Student: A histidine on one of the target's helices faces the nanobody. What surrounds it?

Tutor: Nonpolar side chains, an arginine and a tryptophan, all part of a Streptomyces transposase family protein. The structures and binding effects we discuss come from computation, not measurement.

Student: The target sequence is: MRLRLAHCTTTELRAWTALTGPQMHHLVRQLWEIAPDTGRGRSWALPFADRVLLIVLAYRTNLTMQQLGTLFGVSHAAAYRVVARLA

The starting nanobody, numbered sequentially, is: QVQLVETGGGLVQPGGSLKLSCAASGSIDSIILDGWYRQAPGKQRELVATMFDDGSTYSEDSVKGRFTISRDNAKNTVYLQMNSLKPEDTAVYYCNALIRSRGYGDYWGQGTQVTVSS

A model of the two together, with the target as the first chain:
């Protein structure tokens, strides 16, 4: 599976995350201000908005990092790094 | 530095159409988030359309089905196609982009006036 925000309808986004499109927009802005993707080091496996989606799912569901990795089509280590960046 | 320049505003009759453009210039590594906002006189600025860095888009309910955000990556230009315009769409429209370019930046255009009046 390769879950991406681009594959979510507004209805699906709300069902999975309880966020509207504008709320997702504002969340992406807020997280970018806190932890901007400006750094050197490894490139991210996911676009920034999809990393935010993964983080939201990690907090709103009981999915493990392995299950999140499978869902987004990335390793569980990559999923862990996404969540740990903002922890 | 990055600059955003908006064009395409103007005076239009109810039911008409306009296409707004927001051209980004300067040193750009990637665009994280594009947004169109509007501000009517005496009101707070409100988000009307979003494009995320994975290409997904959303529009506010008040403009859904009428306004469409799109992007031409070759021109570093984001567009807002505005159809079936109503007097309540009258506002200054601003583009905003979160851009990575040796760090990060939150950039705003100067605004372009859209007036819908019979």
């Amino acid at each position: 599976m390769r879950l991406r925000l681009a594959h979510c309808t507004t209805t699906e986004l709300r069902a999975w995350t309880a966020l509207t499109g504008p709320q997702m927009h504002h969340l992406v802005r807020q997280l970018w201000e806190i932890a901007p993707d400006t750094g050197r080091g490894r490139s991210w496996a996911l676009p920034f908005a999809d990393r935010v989606l993964l983080i939201v799912l990690a907090y709103r569901t009981n999915l493990t990092m392995q299950q999140l990795g499978t869902l987004f089509g990335v390793s569980h280590a990559a999923a862990y790094r996404v969540v740990a960046r903002l922890a | 530095q990055v600059q955003l320049v908006e064009t395409g505003g103007g005076l239009v009759q109810p039911g008409g159409s306009l296409k707004l453009s927001c051209a980004a210039s300067g040193s750009i590594d990637s665009i994280i988030l594009d947004g169109w906002y509007r501000q009517a006189p005496g009101k707070q600025r409100e988000l009307v359309a979003t494009m995320f860095d994975d290409g997904s888009t959303y529009s506010e309910d008040s403009v859904k089905g009428r306004f469409t955000i799109s992007r031409d990556n070759a021109k570093n230009t984001v567009y807002l196609q505005m159809n079936s315009l109503k007097p309540e769409d009258t506002a200054v429209y601003y583009c905003n982009a979160l851009i990575r370019s040796r760090g990060y930046g939150d950039y705003w255009g100067q605004g372009t006036q859209v007036t819908v009046s019979s």

Would Phe52Ile with Leu98Phe make the complex more or less stable?

Tutor: Much less stable, as predicted. Binder Phe52 in CDR2 rests against target Leu5, Met24, His25, Val28 and Ala49, and Leu98 in CDR3 against target Arg29 and Trp32. The variant has no reliable pose, so its contacts cannot explain the loss.

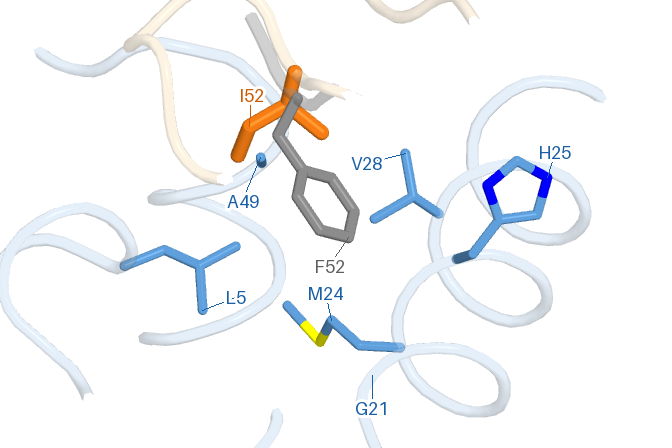
Phe52Ile by target Leu5, Met24 and His25, with old side chains gray, new ones orange and target residues blue. The close-ups each come from a single predicted structure, whose polar contacts are dashed; the text follows the consensus of the predictions, so the two can differ.

Student: How would you classify the effect of Asp34Glu with Leu98Phe?

Tutor: Predicted binding is sharply decreased. Binder Asp34 in CDR1 only grazes target His25, and the variant cannot be placed. Both rounds share Phe98, but neither tests it alone.

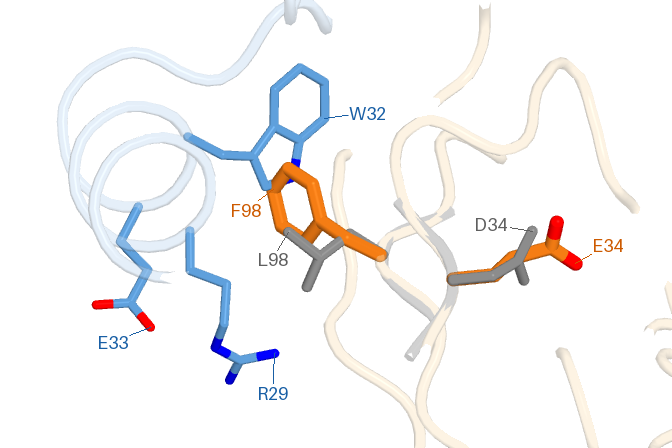
Leu98Phe and Asp34Glu by target Arg29, Trp32 and Glu33.

Student: Would Asp53Glu with Leu98Phe be preferred over the start?

Tutor: No, the start is predicted to bind far better and remains the current lead. Its Asp53 hydrogen-bonds to the target backbone at Phe48 and Ala49; the variant's contacts are uncertain.

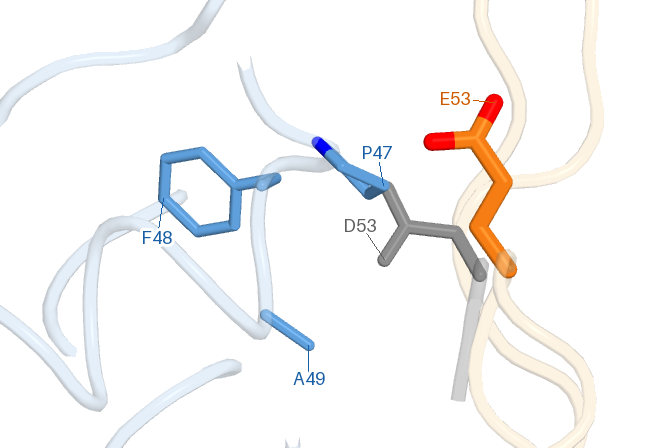
Asp53Glu by target Pro47, Phe48 and Ala49.

Student: Does Asp53Glu with Ser56Ala improve affinity?

Tutor: Yes, predicted affinity improves, making this the current lead. The longer Glu53 loses those backbone bonds, while Ala56 keeps serine's contact with target Leu5. Elsewhere, binder Arg100 gains a salt bridge to target Asp37, and binder Leu33 and Leu47 reach target Val28 and His26. The benefit may therefore be indirect.

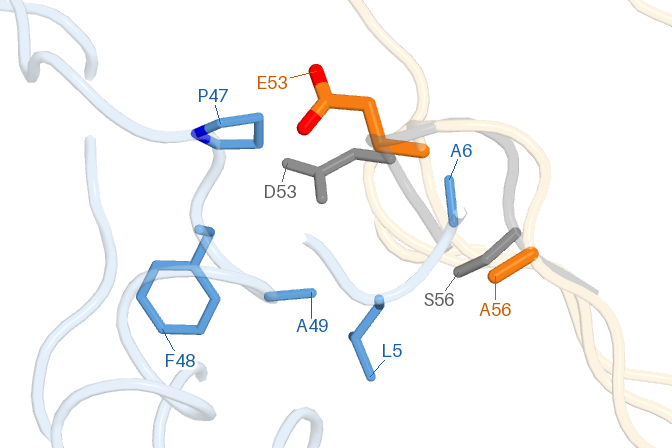
Asp53Glu and Ser56Ala by target Leu5, Ala6, Pro47 and Phe48.

Student: What happens to stability with Leu33Thr and Asp54Ile?

Tutor: The modelled complex is less stable. Binder Leu33 lies snugly against target His25, Val28 and Arg29, which the smaller threonine merely brushes. Ile54 removes a negative charge near target Asp50 and adds nonpolar contact, but gives up a hydrogen bond to target Ala6's backbone. The losses apparently outweigh the gains.

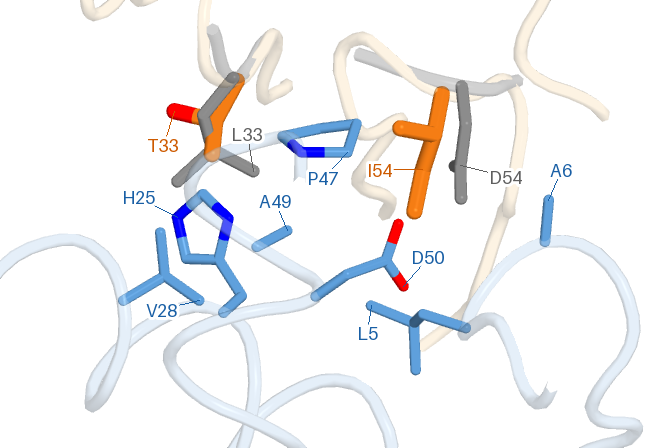
Asp54Ile and Leu33Thr by target Ala6, His25, Val28 and Asp50.

Student: Is binding increased or decreased by Tyr58His with Arg100Tyr?

Tutor: Greatly decreased, by prediction, with no dependable pose. Binder Tyr58 hydrogen-bonds to target Cys8's backbone and leans on Leu13 and Gly21. Histidine is shorter, and tyrosine at 100 cannot form the salt bridge; either could matter.

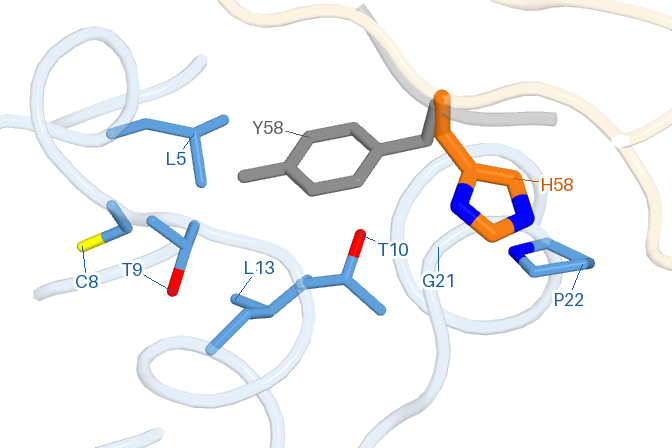
Tyr58His by target Cys8, Leu13 and Gly21.

Student: Would Asp29Ser, Asp34Glu and Phe52Ile together beat the current lead?

Tutor: Yes, they are predicted to bind better, and all are carried forward. Binder position 29 makes no lasting contact, and 34 still skims target His25. Ile52 keeps target Leu5, Met24 and His25 but loses Val28 and Ala49, while neighboring Glu53 gains a backbone bond to Ala49. Perhaps the smaller side chain lets CDR2 settle, though no swap is isolated.

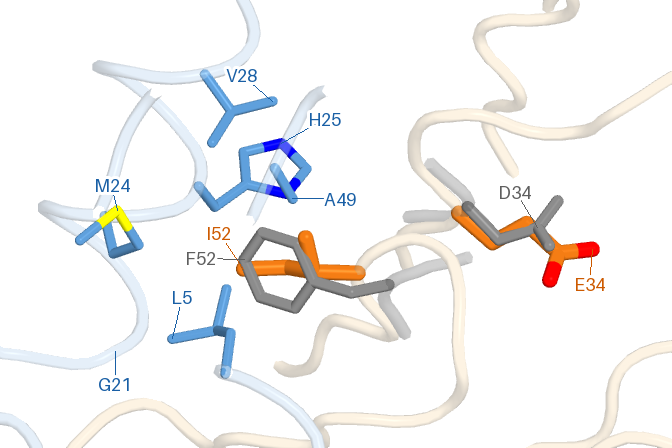
Phe52Ile and Asp34Glu by target Leu5, Met24 and His25.

Student: Does affinity rise with Thr50His, Ser59Asn and Leu98Ile?

Tutor: No, predicted affinity drops steeply. Binder Thr50 hydrogen-bonds to target His25, Ser59 hardly reaches target Pro22, and Leu98 meets target Trp32. A ring at 50 might crowd His25, but the pose is too uncertain to tell.

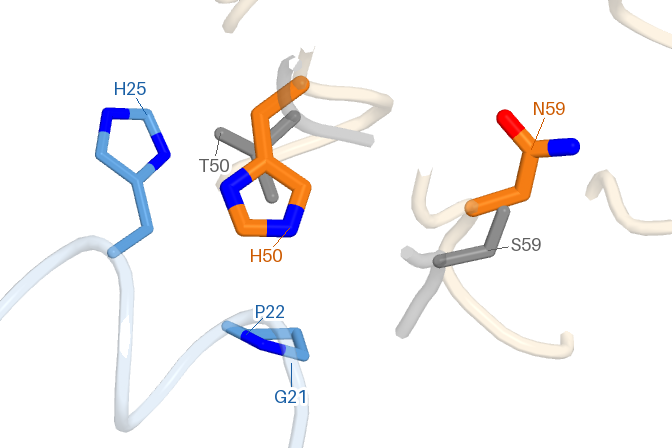
Thr50His and Ser59Asn by target Gly21, Pro22 and His25.

Student: Would Thr50Ile with Glu53Asp stabilize or destabilize the complex?

Tutor: Destabilize it greatly in the prediction, leaving no clear pose. Isoleucine lacks threonine's hydroxyl for target His25, and aspartate shortens a side chain now bonded to the target backbone at Phe48 and Ala49.

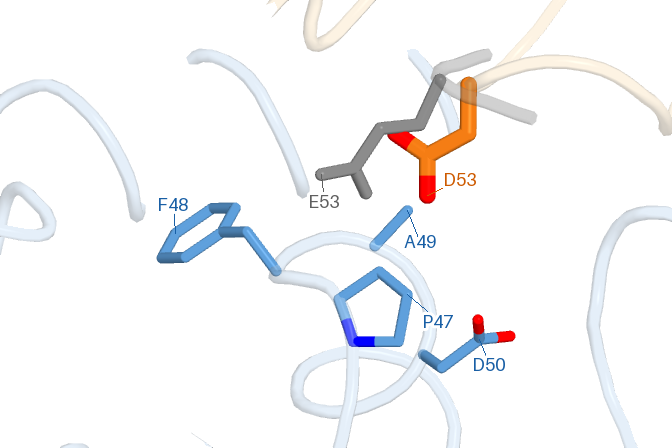
Glu53Asp by target Pro47, Phe48 and Ala49.

Student: How do you classify Asp54Ser with Asn96Tyr?

Tutor: As a large decrease in computed binding. Binder Asp54 has no persistent contact now, whereas Asn96 hydrogen-bonds to target Arg29. That makes the bulky tyrosine the likelier cause, though no trustworthy pose confirms it.

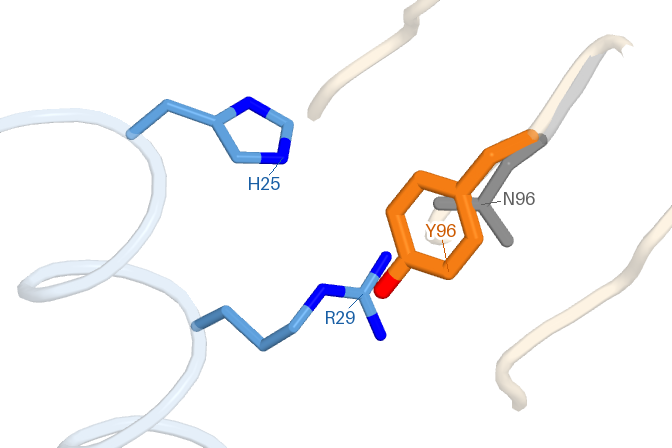
Asn96Tyr by target His25 and Arg29.

Student: Is a variant with Leu33Ile, Thr50Asp and Tyr104Asn preferable?

Tutor: No, the current lead is predicted to bind far better. The swaps reshape the leucine against target Val28, put a charge beside target His25 and remove a ring from target Trp32. The new contacts are unresolved.

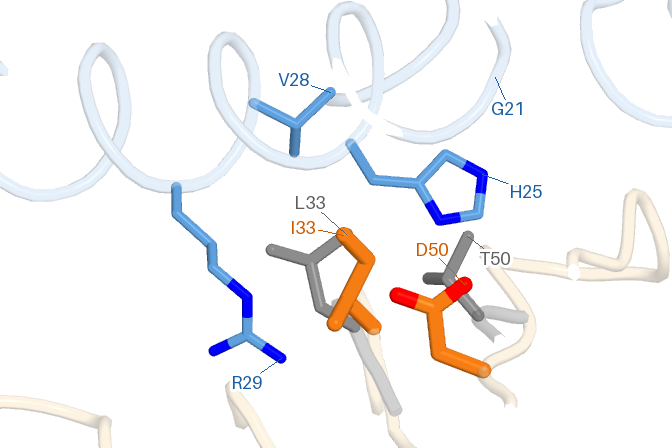
Leu33Ile and Thr50Asp by target His25, Val28 and Arg29.

Student: Do Ile52Phe, Glu53Tyr and Tyr58Phe improve affinity?

Tutor: No, expected affinity falls heavily, with no credible pose. Binder CDR2 gains bulk at 52 and 53, and loses both the carboxylate facing target Phe48 and Ala49 and the hydroxyl facing target Cys8. Lost backbone bonds are a plausible reason.

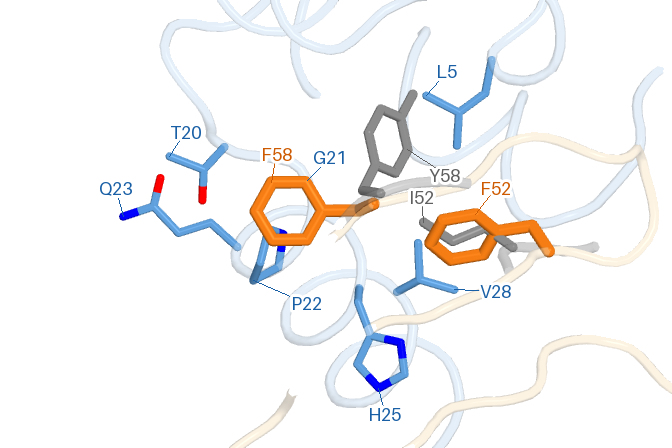
Tyr58Phe and Ile52Phe by target Leu5, Gly21 and His25.

Student: Is the complex more or less stable with Leu33Ile, Tyr58His and Arg100Leu?

Tutor: Far less stable, as modelled, and its arrangement is unclear. Binder Arg100 pairs with target Asp37, which leucine cannot do. Positions 58 and 100 again change together, so their effects stay entangled.

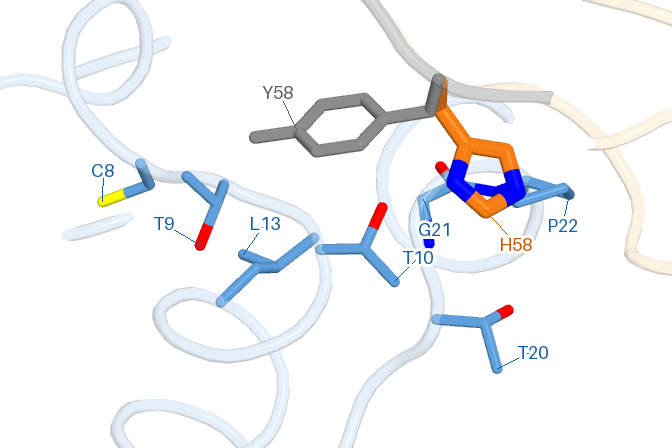
Tyr58His by target Cys8, Thr10 and Leu13.

Student: Do Glu53Thr and Asn96Trp increase or decrease binding?

Tutor: Predicted binding decreases greatly. Threonine may be too short for the target backbone that Glu53 reaches, and tryptophan too large for Asn96's place beside target Arg29. Without a firm pose, both are inferences.

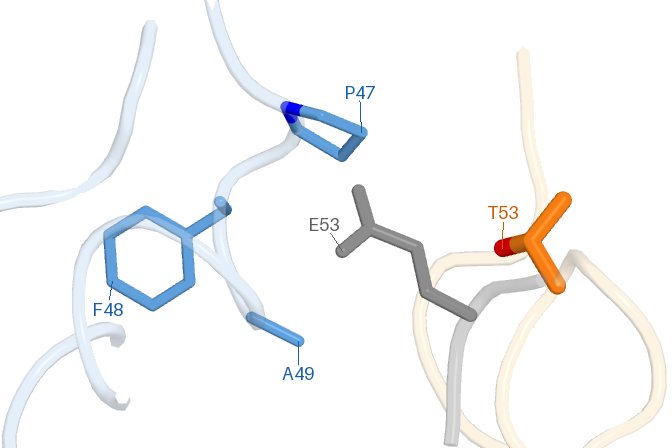
Glu53Thr by target Pro47, Phe48 and Ala49.

Student: Would Ile32Val with Thr50Lys be the preferred binder?

Tutor: No, the prediction strongly favors the current lead and cannot place the variant. Valine trims the binder's Ile32, which touches target Trp32, and lysine puts a long, charged chain where a small hydroxyl meets target His25.

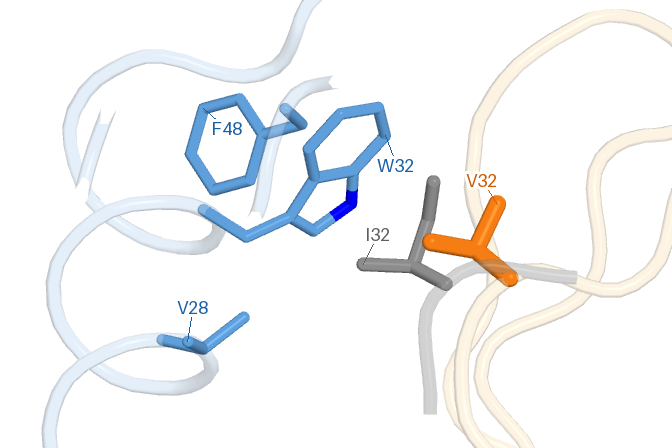
Ile32Val by target Val28, Trp32 and Phe48.

Student: Does Leu98Phe with Gly105Asn raise affinity?

Tutor: Yes, predicted affinity improves, and this becomes the current lead. Binder Leu98 touched only target Trp32; Phe98 spans Trp32 and Arg29, and aromatic rings suit both side chains. Asn105 lightly touches Trp32, where glycine made no lasting contact, and binder Arg102 reaches target Thr38. Phe98 also appeared in three poor variants, so its value probably depends on the surrounding swaps.

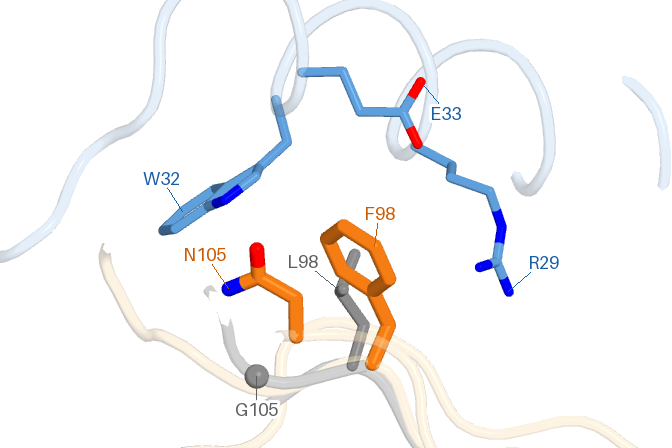
Leu98Phe and Gly105Asn by target Arg29, Trp32 and Glu33.

Student: What would Leu33Lys with Asp106Asn do to stability?

Tutor: Lower it greatly, by prediction. Lysine brings positive charge near target Arg29, while asparagine removes binder Asp106's salt bridge to that arginine. Both seem unfavorable, though there is no convincing pose to inspect.

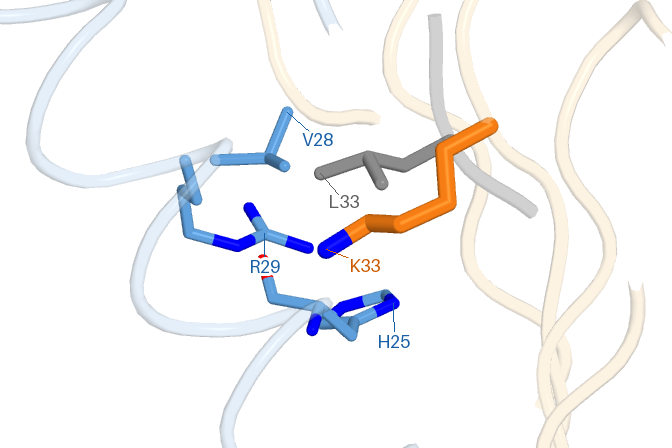
Leu33Lys by target His25, Val28 and Arg29.

Student: Which design is best overall?

Tutor: The one carrying Asp29Ser, Asp34Glu, Phe52Ile, Asp53Glu, Ser56Ala, Leu98Phe and Gly105Asn. It is predicted to bind far better than the start, with a confidently modelled interface.

Its sequence is: QVQLVETGGGLVQPGGSLKLSCAASGSISSIILEGWYRQAPGKQRELVATMIEDGATYSEDSVKGRFTISRDNAKNTVYLQMNSLKPEDTAVYYCNAFIRSRGYNDYWGQGTQVTVSS

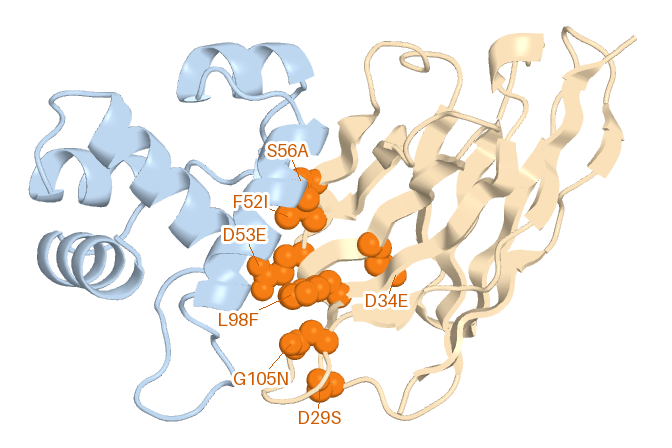
The whole final complex, with the target pale blue, the binder pale orange and changed side chains as orange spheres.

Student: So what does this target want from a binder?

Tutor: The predictions favor surrounding target His25 with hydrogen bonds from binder Tyr37 and Thr50 and nonpolar contact from Leu33, Leu47 and Ile52. Binder Glu53 and Tyr58 supply bonds to the target backbone. Target Arg29 suits a small polar partner at 96 and an acid at 106, target Asp37 suits arginine at 100, and target Trp32 suits Ile32 and, in this background, Phe98.

They disfavor variants that replace Thr50, Leu33 or Tyr58, put large rings at 96, or remove either salt bridge. Because swaps always came in groups, and several appear in both better and worse variants, these preferences apply to combinations more securely than to single residues.